Researcher: The target is a DUF1232 domain-containing protein from an Omnitrophica bacterium.

Target sequence: MLKAMKEQLKYLAQNDENNFHVHLRARVGKKATAVLEDRLKELVLLMPDLVKRIYFYWNQSKSNTRSKKLGGYLLTYLYTPEDFLSIDKWGLFGYLDDTYFVAKVYTQVIDNETKENRKISGIDLKYYKEAKFLKKYVRGVIPKEAKKIDDMIFQLIEGNQEIYSEIFEK

Starting binder sequence: MSDDDAASSAIDMAIAFAFRFFRKGLLSRPVLDRIERELRSIAPNNPGKMTPRQRARIEEALEIVEEEKREMAR

All structures and outcomes here come from computed predictions, and no affinity has been measured.

The first step is p.Ile35Met. In the binder's second helix, Ile35 rests against target Met1. What is the predicted impact on binding strength?

Modeller: Predicted strength is about the same, so the parent sequence stays. Methionine keeps that contact, suggesting that either hydrophobic side chain can fill the space.

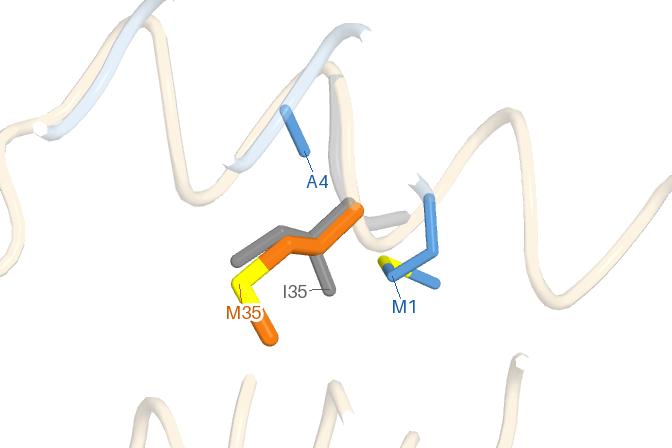
The p.Ile35Met site beside target Met1 and Ala4, with the old side chain gray, the new one orange and target residues blue. Throughout, dashed lines are the polar contacts of just the one model drawn; the text counts only contacts that most of the models share.

Researcher: Binder Ser2, in the opening loop, has no lasting contact with the target. Where does p.Ser2Gly stand against the parent sequence?

Modeller: Level with it in the predictions, and it is not kept. Glycine makes no lasting contact either, so there is probably little at stake here.

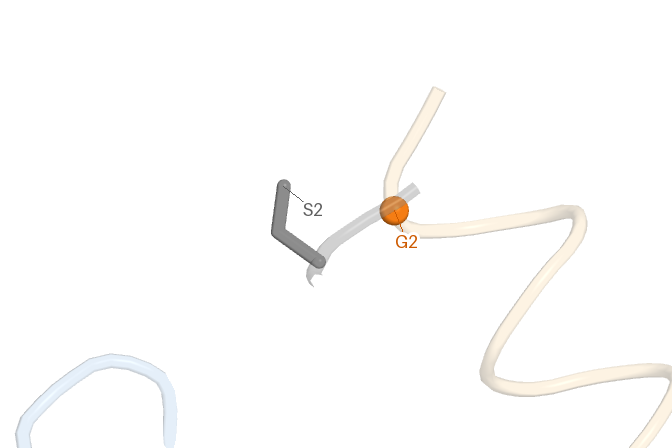
The p.Ser2Gly site, with the old binder laid onto the new pose and no target residue near enough to draw.

Researcher: Consider p.Ile35Asp, back at the binder position touching target Met1. Does it raise, lower or preserve predicted binding?

Modeller: It lowers predicted binding sharply, leaving no reliable bound arrangement. Since methionine is tolerated, the likely trouble is putting a charge into a hydrophobic spot, which could also disturb the binder's fold.

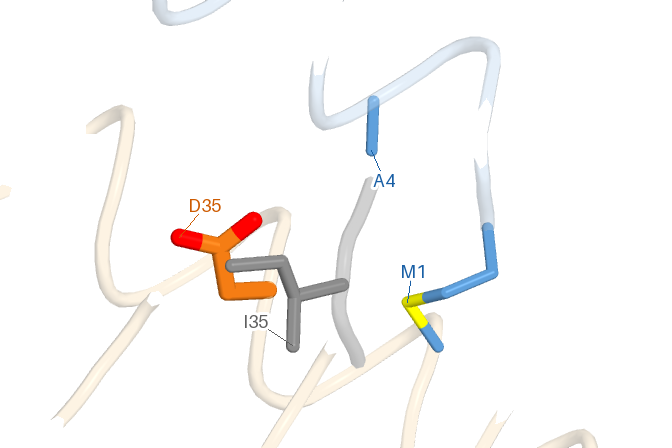
The p.Ile35Asp site with target Met1 and Ala4.

Researcher: Next is p.Arg20Gln/p.Leu26Thr/p.Ile35Asp. Arg20, in the binder's first helix, contacts target Tyr77 and Leu78 and forms salt bridges with Asp83 and Asp98. The binder's loop residue Leu26 touches target Leu12 and hydrogen-bonds through its backbone to Gln8, while Ile35 meets target Met1. Does this weaken the interaction?

Modeller: Yes, the modelled interaction is much weaker, with no dependable pose. Asp35 does that by itself, so we learn little about the other two mutations.

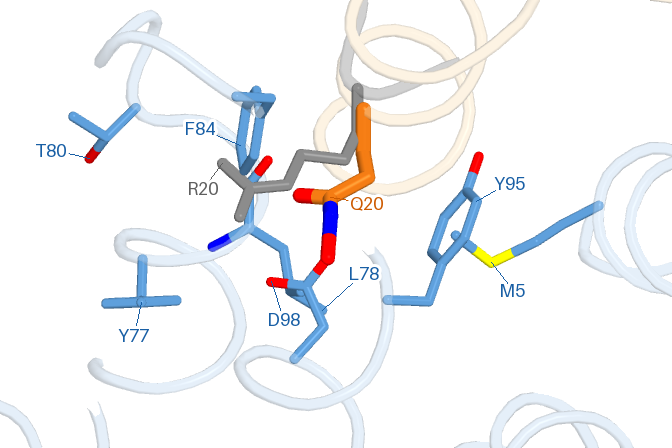
The p.Arg20Gln site with target residues including Tyr77, Leu78 and Asp98.

Researcher: Classify p.Ala16Glu/p.Ala18Leu/p.Arg20Phe, all in the binder's first helix. Ala16 lies against target Leu78 and Tyr79, Ala18 grazes target Met1, and Arg20 pairs with the two target aspartates.

Modeller: Predicted binding is greatly decreased, and the binder's placement becomes uncertain. Glutamate may crowd a hydrophobic contact, and phenylalanine cannot form salt bridges, but the effects cannot be separated.

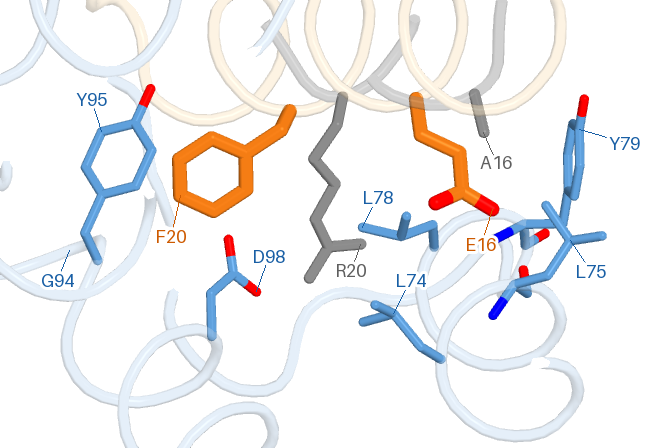
The p.Arg20Phe and p.Ala16Glu sites, laid onto the earlier pose, near target Leu78, Tyr79 and Asp98.

Researcher: Is p.Arg20His/p.Glu66Ala predicted to bind more strongly? It replaces that same salt-bridging arginine and a glutamate in the binder's third helix with no persistent target contact.

Modeller: No, it appears comparable, and the parent sequence stays. His20 touches target Leu78 and hydrogen-bonds to Asp98. Arginine is therefore dispensable in this variant, perhaps because histidine still offers the aspartate a polar partner.

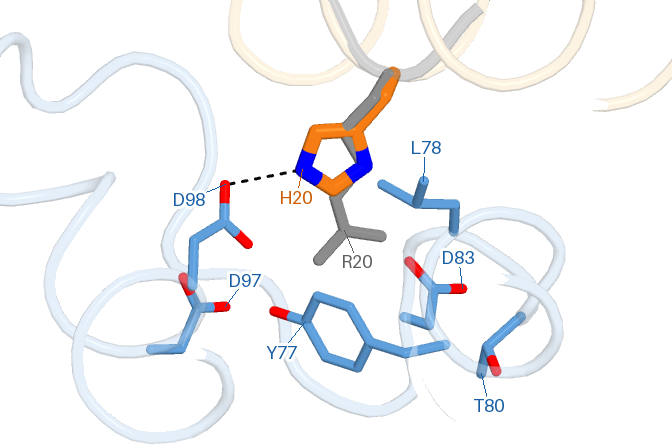
The p.Arg20His site with target residues including Leu78, Asp83 and Asp98.

Researcher: Ala14, in the binder's first helix, only brushes target Met1. What does p.Ala14Gly do to binding strength?

Modeller: Predicted strength is essentially unaffected, and the mutation is left behind. Glycine also just brushes target Met1. A few contacts elsewhere drop out, but the methyl group seems to contribute little.

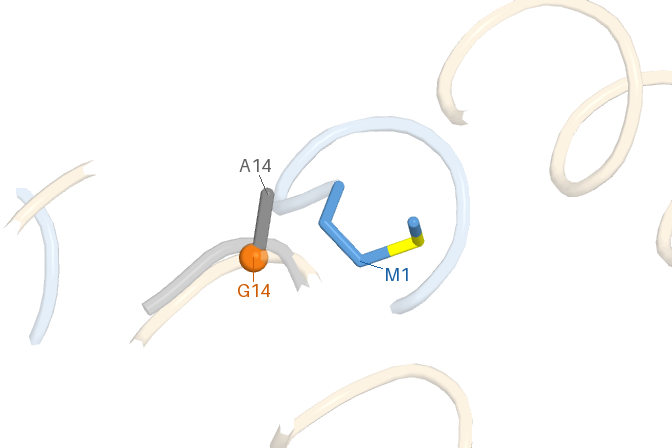
The p.Ala14Gly site with target Met1.

Researcher: Where does p.Arg20Ala/p.Val31Met/p.Arg57Asp stand? Besides salt-bridging Arg20, it changes binder Val31, against target Glu7 and Gln8 from the second helix, and binder Arg57, hydrogen-bonded to target Tyr79 from the third.

Modeller: Far behind the parent sequence in predicted binding, without a trustworthy pose. Alanine cannot reach the aspartates, methionine needs more room than valine, and Asp57 reverses a charge. Any of these could contribute.

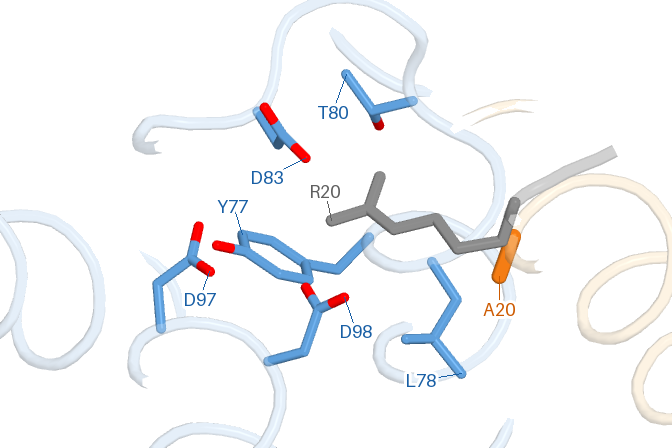
The p.Arg20Ala site with target residues including Tyr77, Asp83 and Asp98.

Researcher: Consider p.Ile15Leu/p.Ala16Trp/p.Phe21Leu in the binder's first helix. Ile15 skims target Tyr79, Ala16 meets target Leu78 and Tyr79, and Phe21 covers target Met1, Ala4 and Met5. What happens to binding?

Modeller: The mutations lower predicted binding greatly, and no convincing complex emerges. Tryptophan may be too large for the space alanine occupies, though the two leucines could share the blame.

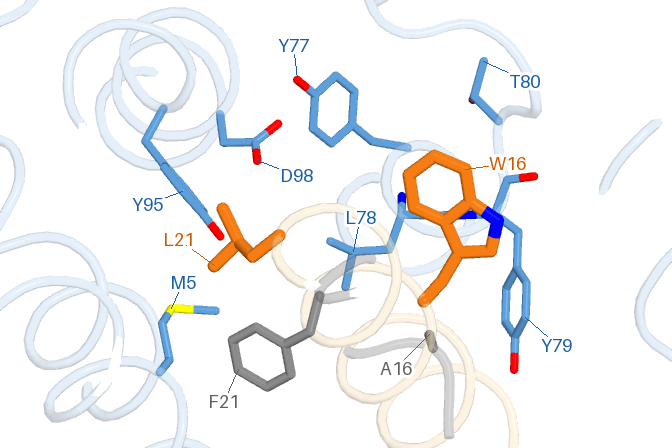
The p.Ala16Trp and p.Phe21Leu sites, laid onto the earlier pose, near target Met5, Leu78 and Tyr79.

Researcher: Binder Ala18 has only a glancing contact with target Met1, and Ser28, in the loop after the binder's first helix, touches target Tyr11. Does p.Ala18Tyr/p.Ser28Pro weaken the interaction?

Modeller: No, the modelled interaction tightens, and this becomes the parent sequence. Tyr18 lies against target Met1 and hydrogen-bonds to its backbone, while Pro28 keeps the Tyr11 contact. Tyrosine's longer reach and a stiffer loop are both plausible reasons, and neither is tested alone.

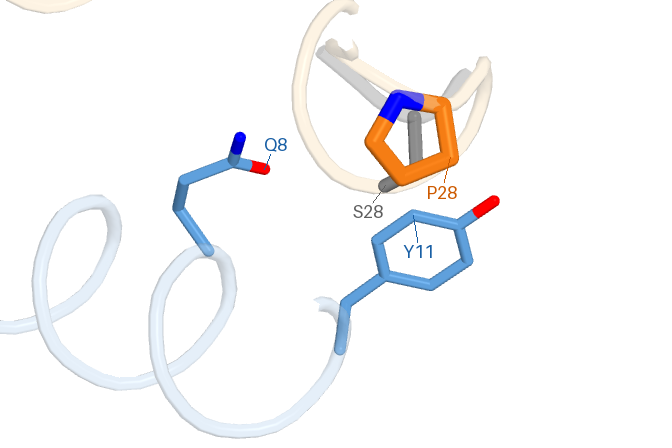
The p.Ser28Pro site with target Gln8 and Tyr11.

Researcher: Classify p.Arg34Met/p.Arg53His. From the binder's second helix, Arg34 touches target Lys3, Ala4 and Glu7, pairing with the glutamate but sitting near the lysine's like charge. Arg53, in the third, grazes target Tyr79 and Lys170.

Modeller: Predicted binding is about unchanged, so neither is kept. Met34 touches the same three residues, and His53 has no lasting contact. Losing both an attraction and a repulsion at position 34 may roughly cancel out.

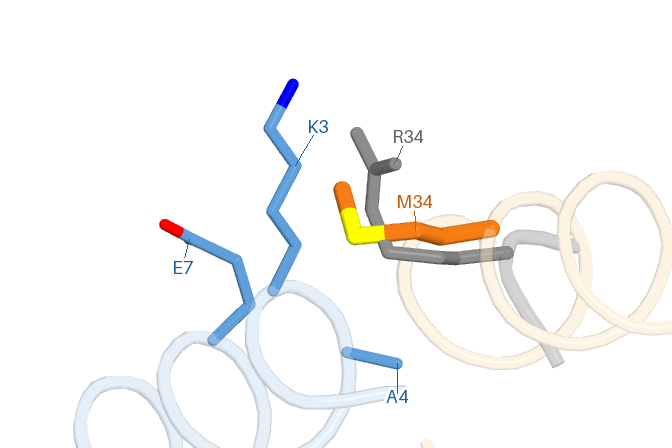
The p.Arg34Met site with target Lys3, Ala4 and Glu7.

Researcher: Binder Tyr18 now lies against target Met1 and bonds to its backbone. Is p.Tyr18Pro predicted to bind more strongly?

Modeller: No, it appears to bind far more weakly, with no credible pose. The starting design manages with alanine here, so losing the ring is unlikely to be the whole cause. Proline lacks the backbone amide hydrogen and probably disrupts the main binding helix.

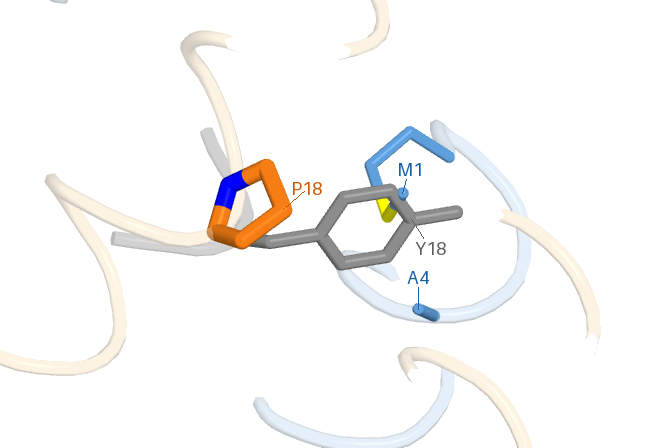
The p.Tyr18Pro site with target Met1 and Ala4.

Researcher: What is the impact of p.Met13Asp/p.Arg20Leu/p.Phe21Leu? In the binder's first helix, Met13 nestles among target Tyr55, Trp58, Leu74 and Leu75, Arg20 pairs with target Asp83 and Asp98, and Phe21 touches target Ala4 and Met5.

Modeller: Predicted strength falls steeply, and the docking is unreliable. Burying aspartate among hydrophobic residues is probably costly, as is offering leucine to two carboxylates, but no single mutation is isolated.

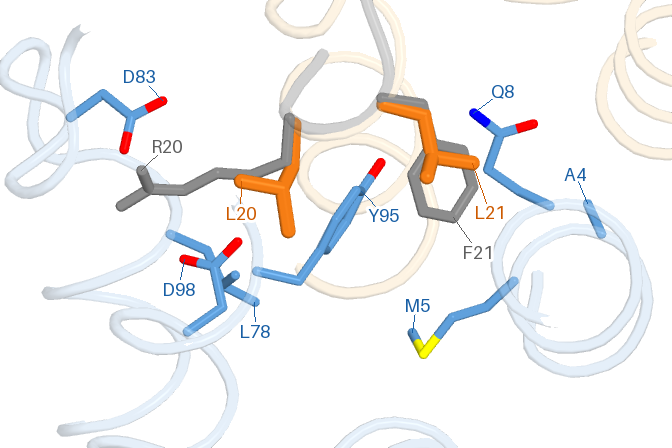
The p.Arg20Leu and p.Phe21Leu sites, laid onto the earlier pose, near target Met5, Asp83 and Asp98.

Researcher: Asp12, in the binder's first helix, rests on target Tyr79. Where does p.Asp12Ile stand?

Modeller: Far behind the parent sequence in the predictions, with no settled placement. That contact does not explain so large a loss, although isoleucine's branched shape may fit poorly here.

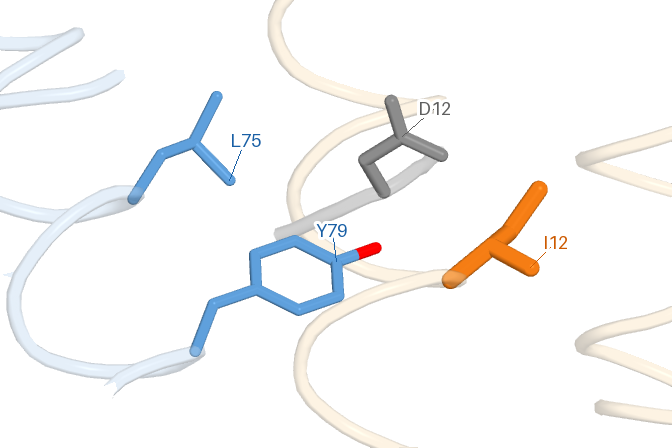
The p.Asp12Ile site, laid onto the earlier pose, with target Leu75 and Tyr79.

Researcher: Consider p.Met13Tyr/p.Phe17Tyr/p.Leu27Ala. Binder Met13 occupies the patch around target Trp58, Phe17 sits one helical turn along against target Met1, Met5, Val51 and Leu78, and the binder's loop residue Leu27 touches target Gln8. How does binding respond?

Modeller: Predicted binding is much lower, and the pose is uncertain. The tyrosines may bring too much bulk and polarity into hydrophobic spaces, while alanine shortens the loop's reach. Their shares are unknown.

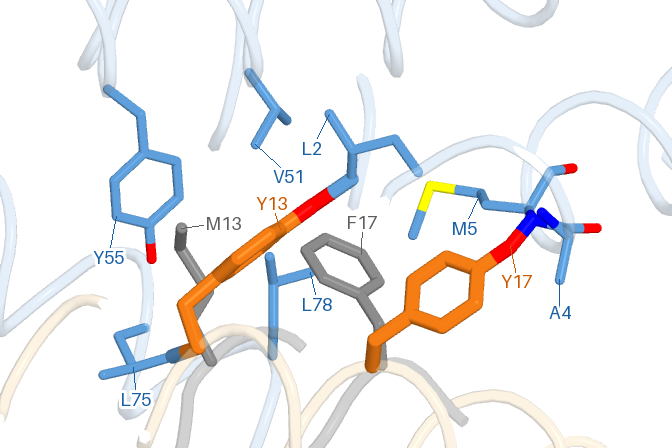
The p.Met13Tyr and p.Phe17Tyr sites with target residues including Met5, Val51, Tyr55 and Leu78.

Researcher: Binder Phe21 contacts target Ala4 and Met5. Does p.Phe21Met weaken the interaction?

Modeller: No, it is predicted to tighten it, and this becomes the parent sequence. Met21 keeps both contacts and adds target Gln8, while several binder contacts with target Met1 drop out. A flexible, unbranched chain may follow this surface better than a rigid ring. Leucine appears here only alongside other mutations, so its own effect is unclear.

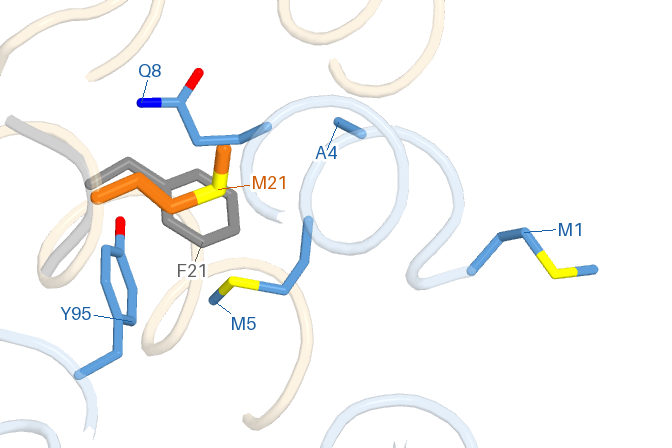
The p.Phe21Met site with target residues including Ala4, Met5 and Gln8.

Researcher: Classify p.Ala16Val/p.Arg34His/p.Glu38Trp. Binder Ala16 meets target Leu78 and Tyr79, Arg34 pairs with target Glu7, and Glu38, in the binder's second helix, hydrogen-bonds to the backbone of target Ala4.

Modeller: Predicted binding is heavily decreased, with no dependable complex. Valine or tryptophan could crowd the interface. Losing the salt bridge seems a less likely cause, since the Met34 variant manages without it.

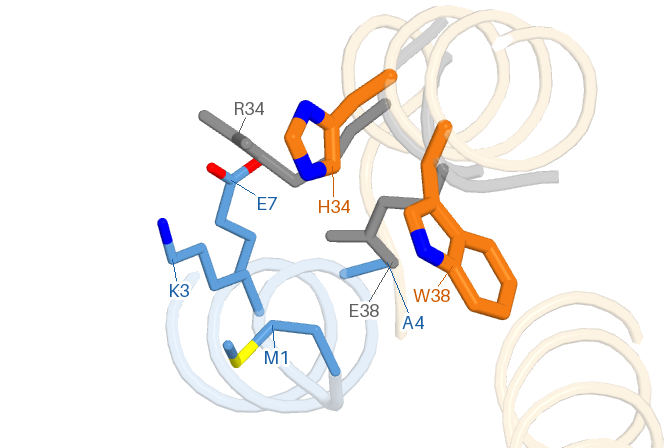
The p.Arg34His and p.Glu38Trp sites, laid onto the earlier pose, near target Lys3, Ala4 and Glu7.

Researcher: Is p.Ser9Asn/p.Ala14Ser/p.Phe17Ile predicted to bind more strongly? Along the binder's first helix, Ser9 touches target Trp58, Ala14 brushes target Met1, and Phe17 contacts target Leu2, Met5, Val51 and Leu78.

Modeller: Yes, it appears to bind more strongly, and all three are kept. Asn9 stays against target Trp58, Ser14 engages target Met1, and Ile17 meets target Met1 and Met5. Binder Met13 also gains target Met1, and Ile15 gains target Tyr79. The smaller residue at 17 may let the helix settle differently, but the credit belongs to the set.

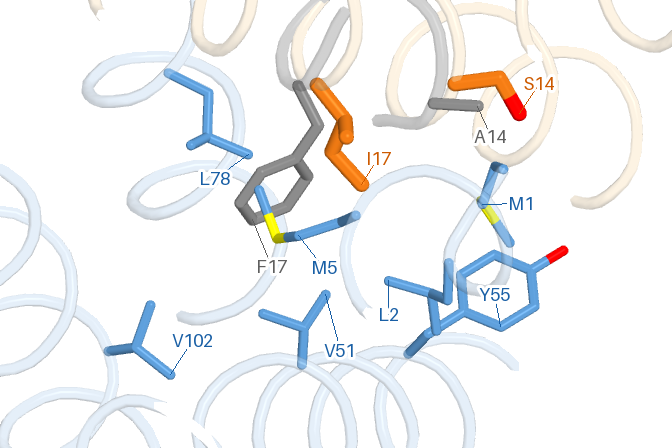
The p.Phe17Ile and p.Ala14Ser sites with target residues including Met1, Met5, Val51 and Leu78.

Researcher: Which design is best overall?

Modeller: That one, carrying p.Ser9Asn/p.Ala14Ser/p.Phe17Ile/p.Ala18Tyr/p.Phe21Met/p.Ser28Pro. Its predicted binding is far better than the starting design's, and its interface is modelled with confidence.

Final binder sequence: MSDDDAASNAIDMSIAIYFRMFRKGLLPRPVLDRIERELRSIAPNNPGKMTPRQRARIEEALEIVEEEKREMAR

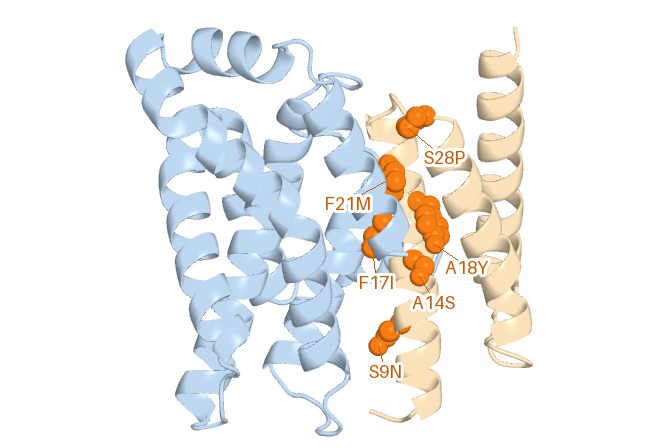
The whole final complex, with the target pale blue, the binder pale orange and side chains that differ from the start as orange spheres.

Researcher: What does this target want from a binder?

Modeller: The predictions favor an unbroken first helix with a hydrophobic face of modest bulk. Binder Met13 serves target Trp58, Leu74 and Leu75, Ala16 fits against Leu78 and Tyr79, and Ile17 and Met21 cover the region around target Met5. Met21 is the only gain isolated to one mutation. Tyr18 against target Met1 and Pro28 against target Tyr11 are favored as a pair.

The target's acidic patch of Asp83, Asp97 and Asp98 appears to suit positive or hydrogen-bonding partners: binder Lys24, which is never varied, and arginine or histidine at 20. The following binder loop holds target Gln8 through backbone hydrogen bonds. Binder position 35 does best with a hydrophobic residue, while 2, 14, 34, 53 and 66 tolerate the changes tried.

The predictions argue against aspartate at binder position 35, proline at 18 and isoleucine at 12. They also caution against enlarging Ala16, putting aspartate or tyrosine at 13, or placing a nonpolar residue at 20, though that evidence comes only from combined mutations.